Biochemist: Which surface of the target, a Holliday junction resolvase, does this nanobody cover? Here are the sequences.

Target: MKTRSAKNKGKRLQNSVRDILLETFKDQLEPDDIKSTTMGESGEDIQLSPAARKLIPYAFECKNHEKLNIWSALEQAESNSEKGKPVLIFKRNRSKTYAVLEINDFIDLIK

Starting nanobody: QVQLQESGGGLVQAGGSLRLSCAASGNTFNIQGMGWYRQAPGKEREFVAAIILDEYTRYADSVKGRFTISRDNAKNTVYLQMNSLKPEDTAVYYCASVSRAYWGQGTQVTVSS

Co-folded model of the target and the binder:
């Protein structure tokens, strides 16, 4: 159960991830290709169009919590993903924002 | 529901500096990324800089090292510090959300040689 403040922090992180993706792919995608899911709805936190999915084969789960159960968050990221590689984006107050990938997915990015 | 107001434009000699400000008002909750774009006469509007989160910044190659984007979340204001200005920086500078849903009216920057 989340308070209004906790819901707002979560939504702001989702919107920030949407905006990072929009800026990164601004020459290839339009704003309607990448949308932030309404808080409380099931599924991936970032909605990708078919065109965006081809460029961004990831399923995002965003958590902005002072205390995070990383295993529960990773399980949720995997359960919400059907056709993208799960990635957990997380932060807490006054922290950097981090991305967590399964080790094989991470190695595929750097090889 | 969001209004963006630029300020700080003007005439400056080459090599000089200006600082642009973009004050956001209204319901800014859903705007997390802000940026600056510019349009010179006869050219398409081009990306200059963006800031998302406190420390995620991006710059066009033509301005890297000379321009710095920053924000003051308490004032809902984004800044563009422009140093070592060149005549080719002459343009109308626009503040916009990264989604490009909201745009300011623009502020003229003119760099004379």
């Amino acid at each position: 159960m989340k308070t209004r403040s906790a819901k707002n922090k979560g939504k702001r992180l989702q919107n920030s991830v949407r905006d990072i993706l929009l800026e990164t792919f601004k020459d290839q995608l339009e704003p309607d290709d990448i949308k932030s899911t309404t808080m409380g709805e099931s599924g991936e936190d970032i909605q990708l169009s078919p065109a965006a999915r081809k460029l961004i084969p990831y399923a995002f789960e965003c958590k902005n919590h002072e205390k995070l159960n990383i295993w529960s968050a990773l399980e949720q990221a995997e359960s919400n993903s059907e056709k993208g590689k799960p990635v957990l984006i997380f932060k807490r107050n006054r922290s950097k924002t981090y991305a967590v990938l399964e080790i094989n997915d991470f190695i595929d990015l750097i090889k | 529901q969001v209004q963006l107001q630029e300020s700080g434009g003007g005439l400056v000699q080459a090599g000089g500096s200006l600082r642009l400000s973009c004050a956001a008002s209204g319901n800014t909750f859903n705007i997390q990324g802000m940026g600056w774009y510019r349009q010179a006469p006869g050219k398409e509007r081009e990306f200059v800089a963006a800031i998302i989160l406190d420390e995620y910044t991006r710059y066009a190659d033509s301005v890297k090292g000379r321009f710095t984007i920053s924000r003051d979340n308490a004032k809902n204001t984004v800044y563009l510090q422009m140093n070592s200005l060149k005549p080719e920086d002459t343009a109308v500078y626009y503040c916009a959300s990264v989604s490009r849903a909201y745009w300011g009216q623009g502020t003229q920057v003119t760099v004379s040689s």

Structural biologist: It covers a helical face from Asn8 to Glu23, plus nearby loop residues including Lys26, Glu30, Pro31 and Thr97. The structures are models, and every verdict of stronger, weaker or unchanged binding comes from computation rather than measurement. Numbering runs sequentially along each chain, with no antibody scheme.

Biochemist: What does S99M/R100D do in CDR3?

Structural biologist: Binder Ser99 only grazes target Leu22 and Pro31, while binder Arg100 forms a salt bridge with Glu30 and rests against Pro31. The mutant gives a large predicted loss, with no reliable binding geometry. Placing aspartate near an acidic partner plausibly turns attraction into repulsion, though the bulkier methionine could also contribute.

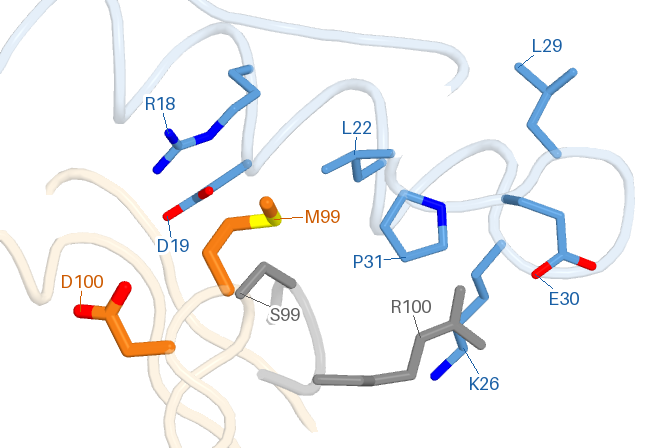
S99M/R100D beside target Leu22, Glu30 and Pro31, with old side chains gray, new ones orange and target residues blue. Each close-up shows one of several predicted models, with close polar atoms joined by dashes; a bond that most other predictions lack is treated as absent in the text.

Biochemist: And I52T/R58W in CDR2?

Structural biologist: The binder's Ile52 lies against target Ser16, Asp19, Ile20 and Glu23, and its Arg58 also meets Glu23. The predicted loss is again large, and the new contacts are uncertain. Threonine may weaken a nonpolar contact, while tryptophan removes a positive charge beside a glutamate.

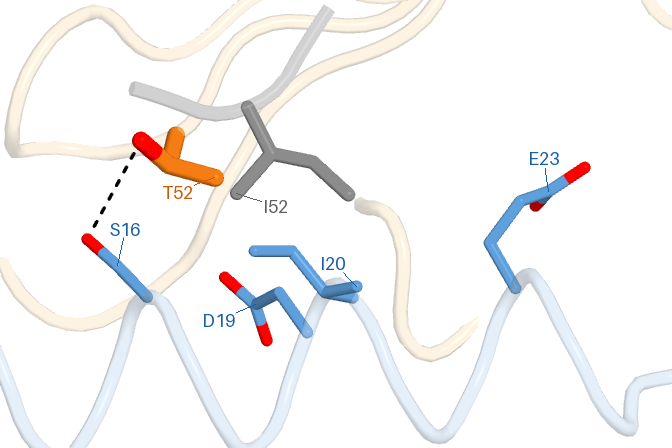
The I52T substitution near target Ser16, Asp19, Ile20 and Glu23.

Biochemist: What about F29Y/Q32N in CDR1?

Structural biologist: Binder Phe29 covers target Asn8, Lys11 and Arg12, and binder Gln32 spans Arg12, Asn15 and Ser16. This is a predicted loss. Tyr29 keeps only Asn8, and Asn32 no longer reaches Ser16. Elsewhere, binder Asn30 loses its backbone hydrogen bond to Arg18, although framework Phe47 picks up Glu23. CDR1 seems to sit less snugly on the helix, through either substitution or both.

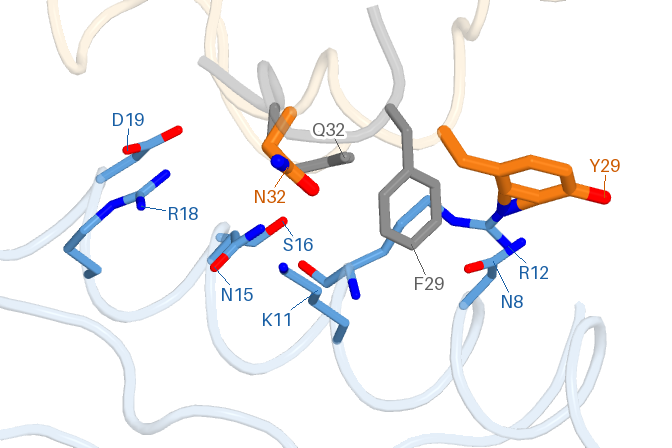
F29Y/Q32N along target Asn8, Lys11, Arg12, Asn15 and Ser16.

Biochemist: How does V98L/R100G fare?

Structural biologist: Binder Val98 touches target Asp19 and Glu23, and Arg100 supplies the salt bridge to target Glu30. A large loss is predicted, and the nanobody cannot be placed with confidence. Leucine might crowd the helix, or removing the arginine side chain might cost a useful attraction.

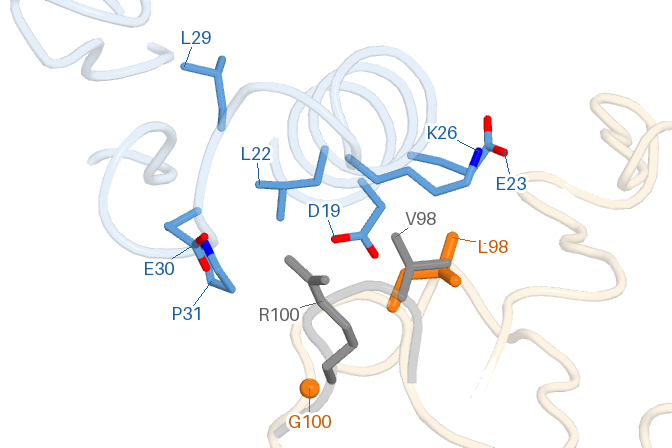
V98L/R100G with target Asp19, Glu23, Glu30 and Pro31.

Biochemist: What happens with F29L/I52V?

Structural biologist: The phenylalanine sits on target Asn8, Lys11 and Arg12, and the isoleucine on Ser16, Asp19, Ile20 and Glu23. The pair brings a predicted gain and replaces the starting design as the running best. Binder Leu29 retains Asn8 and Arg12 and makes a backbone hydrogen bond to Asn15. Val52 keeps every partner except Glu23, and binder Tyr56 gains a hydrogen bond to Thr24. Smaller side chains that remain hydrophobic may let the loops settle better, though I cannot divide the credit.

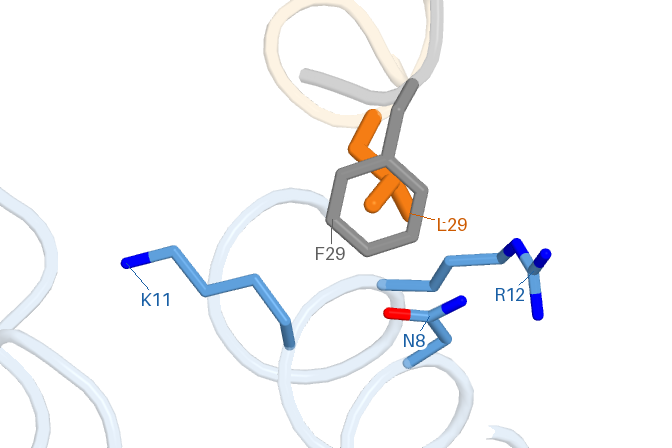
The F29L substitution beside target Asn8, Lys11 and Arg12.

Biochemist: From that design, what does L29Y/V52I do?

Structural biologist: Binder Leu29 engages target Asn8, Arg12 and Asn15, while Val52 meets target Ser16, Asp19 and Ile20. The result is a predicted loss. Tyrosine contacts Asn8, Lys11 and Arg12 but lacks the backbone bond to Asn15. Isoleucine regains Glu23, while binder Val98 loses a contact with Leu22. Perhaps the extra bulk shifts the nanobody, so that touching more residues locally costs it elsewhere.

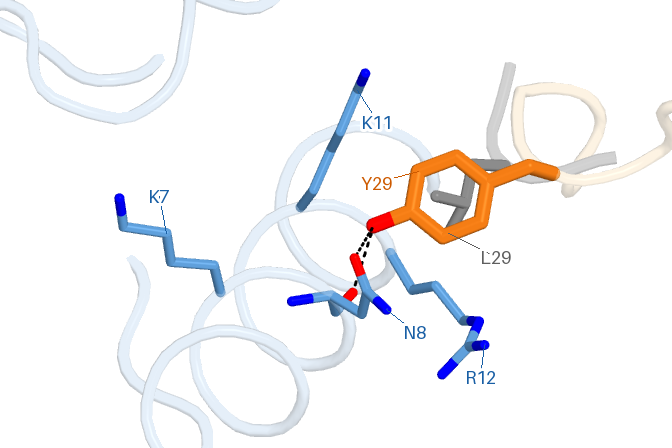
The L29Y substitution near target Lys7, Asn8, Lys11 and Arg12.

Biochemist: And G33N/V52S?

Structural biologist: Binder Gly33 makes a backbone hydrogen bond to target Asp19, which Val52 also touches, along with Ser16 and Ile20. Here the predicted loss is large, with no dependable arrangement of the complex. There may be no room for a side chain at 33, and serine is probably a poor partner for the target's nonpolar Ile20.

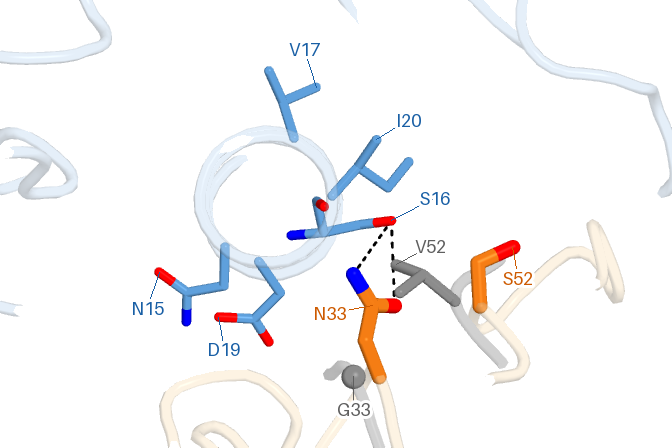
G33N/V52S facing target Ser16, Asp19 and Ile20.

Biochemist: How about L29Y/Q32N?

Structural biologist: The leucine contacts target Asn8, Arg12 and Asn15. In the running best, Gln32 lies along target Arg12, Asn15 and Ser16 and has a backbone hydrogen bond to Asp19. The mutant shows a large predicted loss. Tyr29 keeps Asn8 and the Asn15 bond but leaves Arg12. Asn32 keeps its packing but loses the Asp19 bond, and binder Val98 parts from Leu22. Both mutants containing Q32N suffer, which suggests that glutamine's length matters, but both also carry Tyr29.

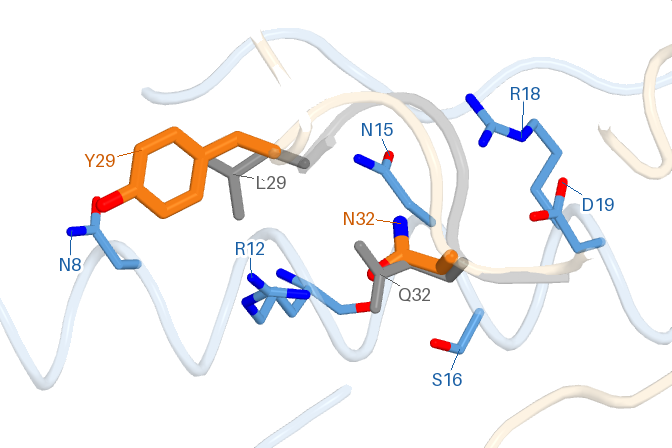
L29Y/Q32N with target Asn8, Arg12, Asn15, Ser16 and Asp19.

Biochemist: What comes of L53Y/S99P?

Structural biologist: Binder Leu53 nestles against target Ser16 and Thr97, while Ser99 skims target Leu22 and Pro31. The prediction is a large loss, without a trustworthy bound structure. Tyrosine could be too big for the leucine's site, or proline could distort CDR3.

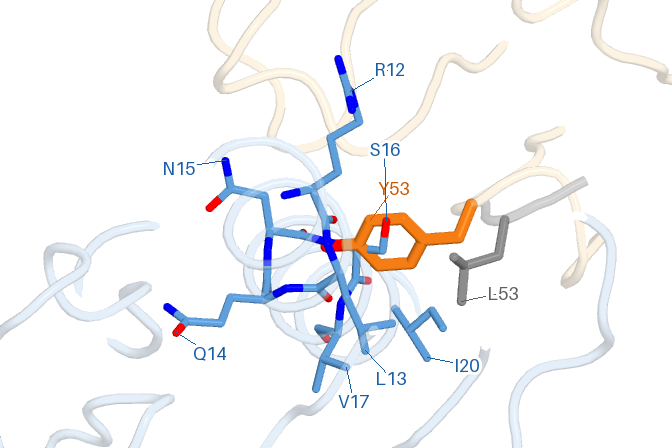
L53Y overlaid on the earlier design's pose, near target Leu13, Ser16 and Ile20.

Biochemist: And if the substitutions are G33N/L53V?

Structural biologist: The glycine bonds through its backbone to target Asp19, and the leucine bridges Ser16 and Thr97. This too is a large predicted loss, leaving the interface unresolved. G33N is a recurring suspect, although the shorter, beta-branched valine may also fail to reach the leucine's partners.

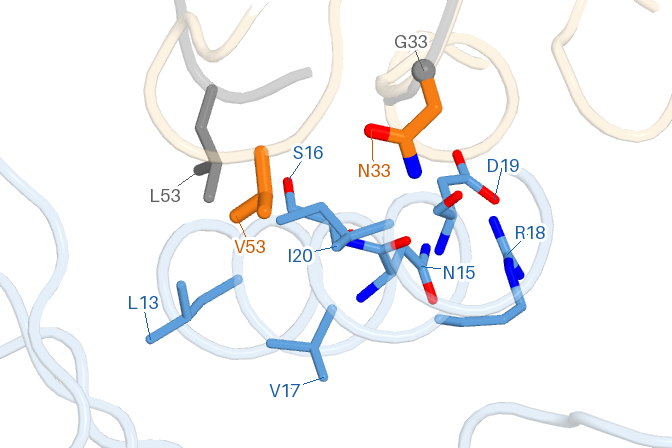
G33N/L53V overlaid on the earlier design's pose, near target Ser16, Asp19 and Ile20.

Biochemist: What does L29Y/D54E give?

Structural biologist: Binder Leu29 has its contacts with target Asn8, Arg12 and Asn15, whereas binder Asp54 has no stable partner. Predicted binding is essentially unchanged, so the running best stays. Tyr29 loses Asn8 but holds Arg12 and the Asn15 backbone bond, and Glu54 finds no steady contact either. Unless the substitutions offset each other, tyrosine is tolerated at 29. That points toward Q32N and V52I as the likelier causes of the earlier losses alongside it.

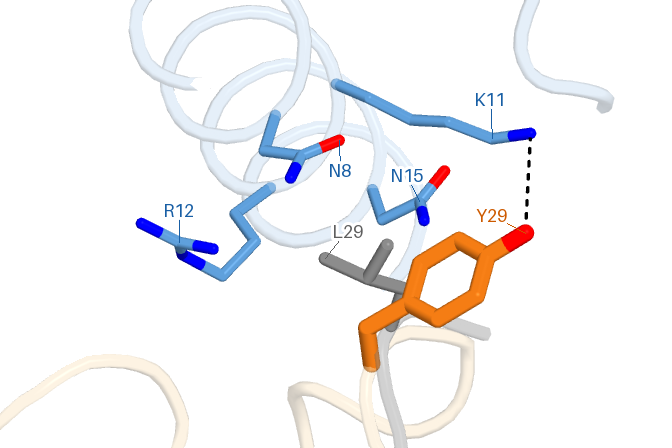
The L29Y substitution beside target Asn8, Lys11, Arg12 and Asn15.

Biochemist: What about Y56F/S99G?

Structural biologist: Binder Tyr56 leans on target Ile20 and hydrogen bonds to Thr24, and Ser99 lightly brushes target Leu22 and Pro31. A predicted gain makes this the running best. Phe56 gives up the hydrogen bond but lies against both Ile20 and Glu23. Gly99 remains marginal, and binder Val98 loses Leu22. The ring apparently matters more than its hydroxyl, though glycine could also help by relaxing the CDR3 backbone.

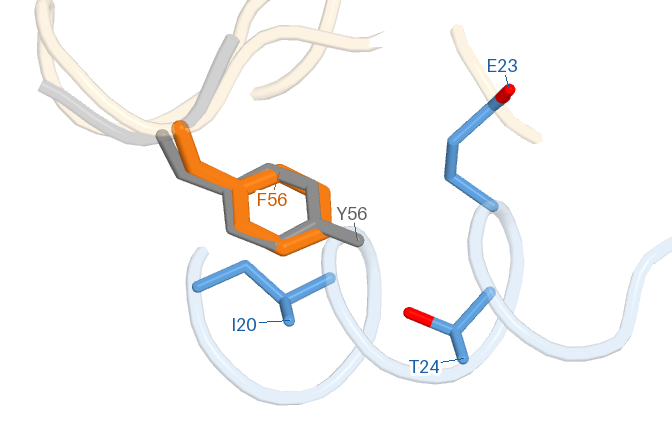
The Y56F substitution with target Ile20, Glu23 and Thr24.

Biochemist: How does Q32K/R58K compare with that?

Structural biologist: The binder's Gln32 contacts target Arg12, Asn15, Ser16 and Asp19, and its Arg58 touches Glu23. The outcome is a large predicted loss, and no placement is convincing. Lysine at 32 would bring positive charge close to target Arg12, a plausible penalty, but the milder substitution at 58 cannot be cleared.

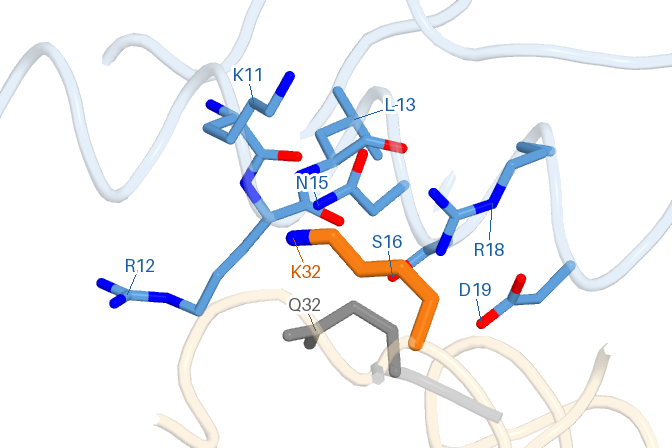
Q32K overlaid on the earlier design's pose, near target Arg12, Asn15, Ser16 and Asp19.

Biochemist: And G33R/R100I?

Structural biologist: Binder Gly33 still bonds to target Asp19, while Arg100 now makes only glancing contact with target Lys26, Glu30 and Pro31. A large predicted loss follows, with no clear bound geometry. Arginine might look like a natural partner for Asp19, but a backbone this close to the helix probably leaves it no space. The substitution at 100 may add to the cost.

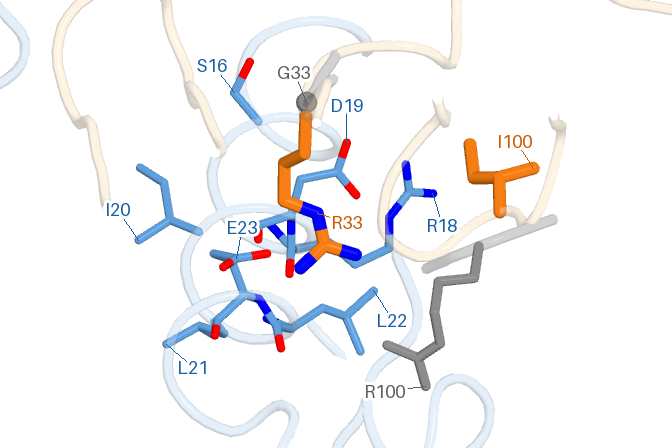
G33R/R100I overlaid on the earlier design's pose, near target Arg18, Asp19, Leu22 and Glu23.

Biochemist: What is the effect of E55S/F56W?

Structural biologist: Binder Glu55 hardly reaches target Lys96 and Thr97, and Phe56 rests on target Ile20 and Glu23. This mutant yields a predicted gain and becomes the running best. Ser55 has no lasting contact, Trp56 keeps the same partners, and binder Arg58 loses Glu23. Those contacts do not explain the gain. The larger ring may cover the patch more fully, or removing a negative charge may help near an acidic stretch of the helix.

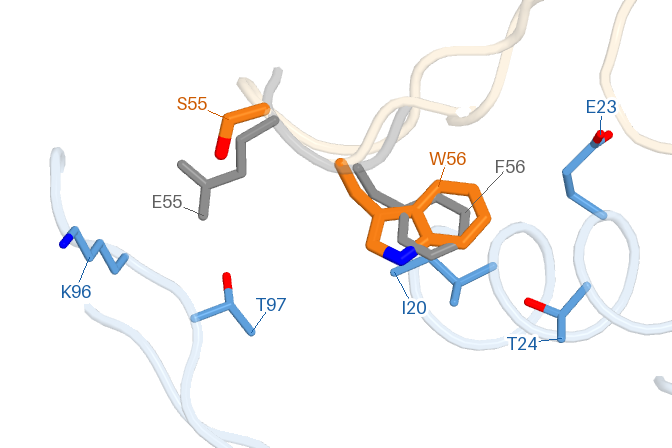
E55S/F56W beside target Ile20, Glu23, Thr24, Lys96 and Thr97.

Biochemist: What does G33P/V98N do?

Structural biologist: Binder Gly33 holds its backbone bond to target Asp19, and Val98 here touches target Asp19, Leu22 and Glu23. The predicted loss is large, and the pose is too uncertain to read contacts from. Proline has no backbone NH to donate, and asparagine puts a polar group at a packing position, so either could be responsible.

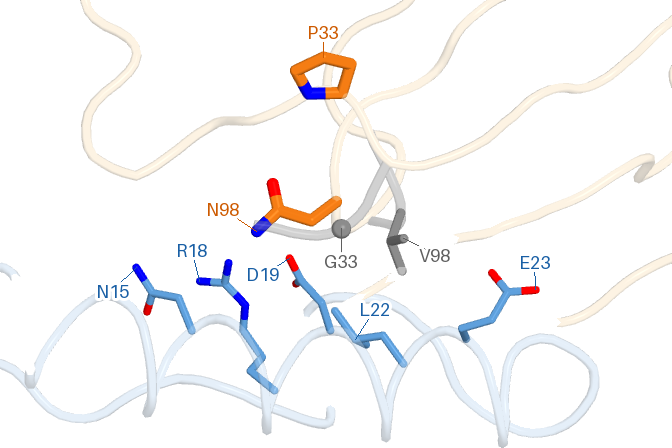
G33P/V98N overlaid on the earlier design's pose, near target Asp19, Leu22 and Glu23.

Biochemist: Which design is best overall?

Structural biologist: The one carrying F29L/I52V/E55S/Y56W/S99G, which shows a large predicted gain over the start and a confidently modelled interface.

Its sequence is: QVQLQESGGGLVQAGGSLRLSCAASGNTLNIQGMGWYRQAPGKEREFVAAIVLDSWTRYADSVKGRFTISRDNAKNTVYLQMNSLKPEDTAVYYCASVGRAYWGQGTQVTVSS

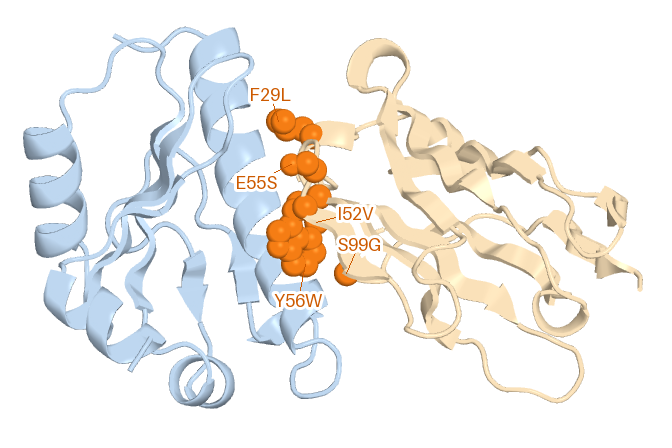
The whole final complex, with the target pale blue, the binder pale orange and side chains that differ from the start as orange spheres.

Biochemist: So what does this target want from a binder?

Structural biologist: The predictions favor a close fit along its helix. In CDR1, binder Leu29, Asn30, Gln32 and Gly33 make backbone hydrogen bonds to target Asn15, Arg18 and Asp19. Leucine suits position 29, with tyrosine apparently tolerated, while glutamine at 32 and glycine at 33 look worth keeping.

In CDR2, they favor hydrophobic side chains sized to their sites: compact valine at 52 against target Ser16, Asp19 and Ile20, leucine at 53 against Ser16 and Thr97, and a broad aromatic ring at 56 over Ile20 and Glu23. Binder Phe47, Ala50 and Val98 complete the packing around target Glu23, and small residues are compatible with the peripheral positions 55 and 99.

They argue against replacing the binder's Gly33, shortening or charging Gln32, or putting polar residues at 52 and 98. Mutants that alter Leu53, Arg58 or Arg100, enlarge Val98, or put methionine or proline at 99 also show predicted losses. Since every substitution comes paired with another, each of these preferences remains an inference.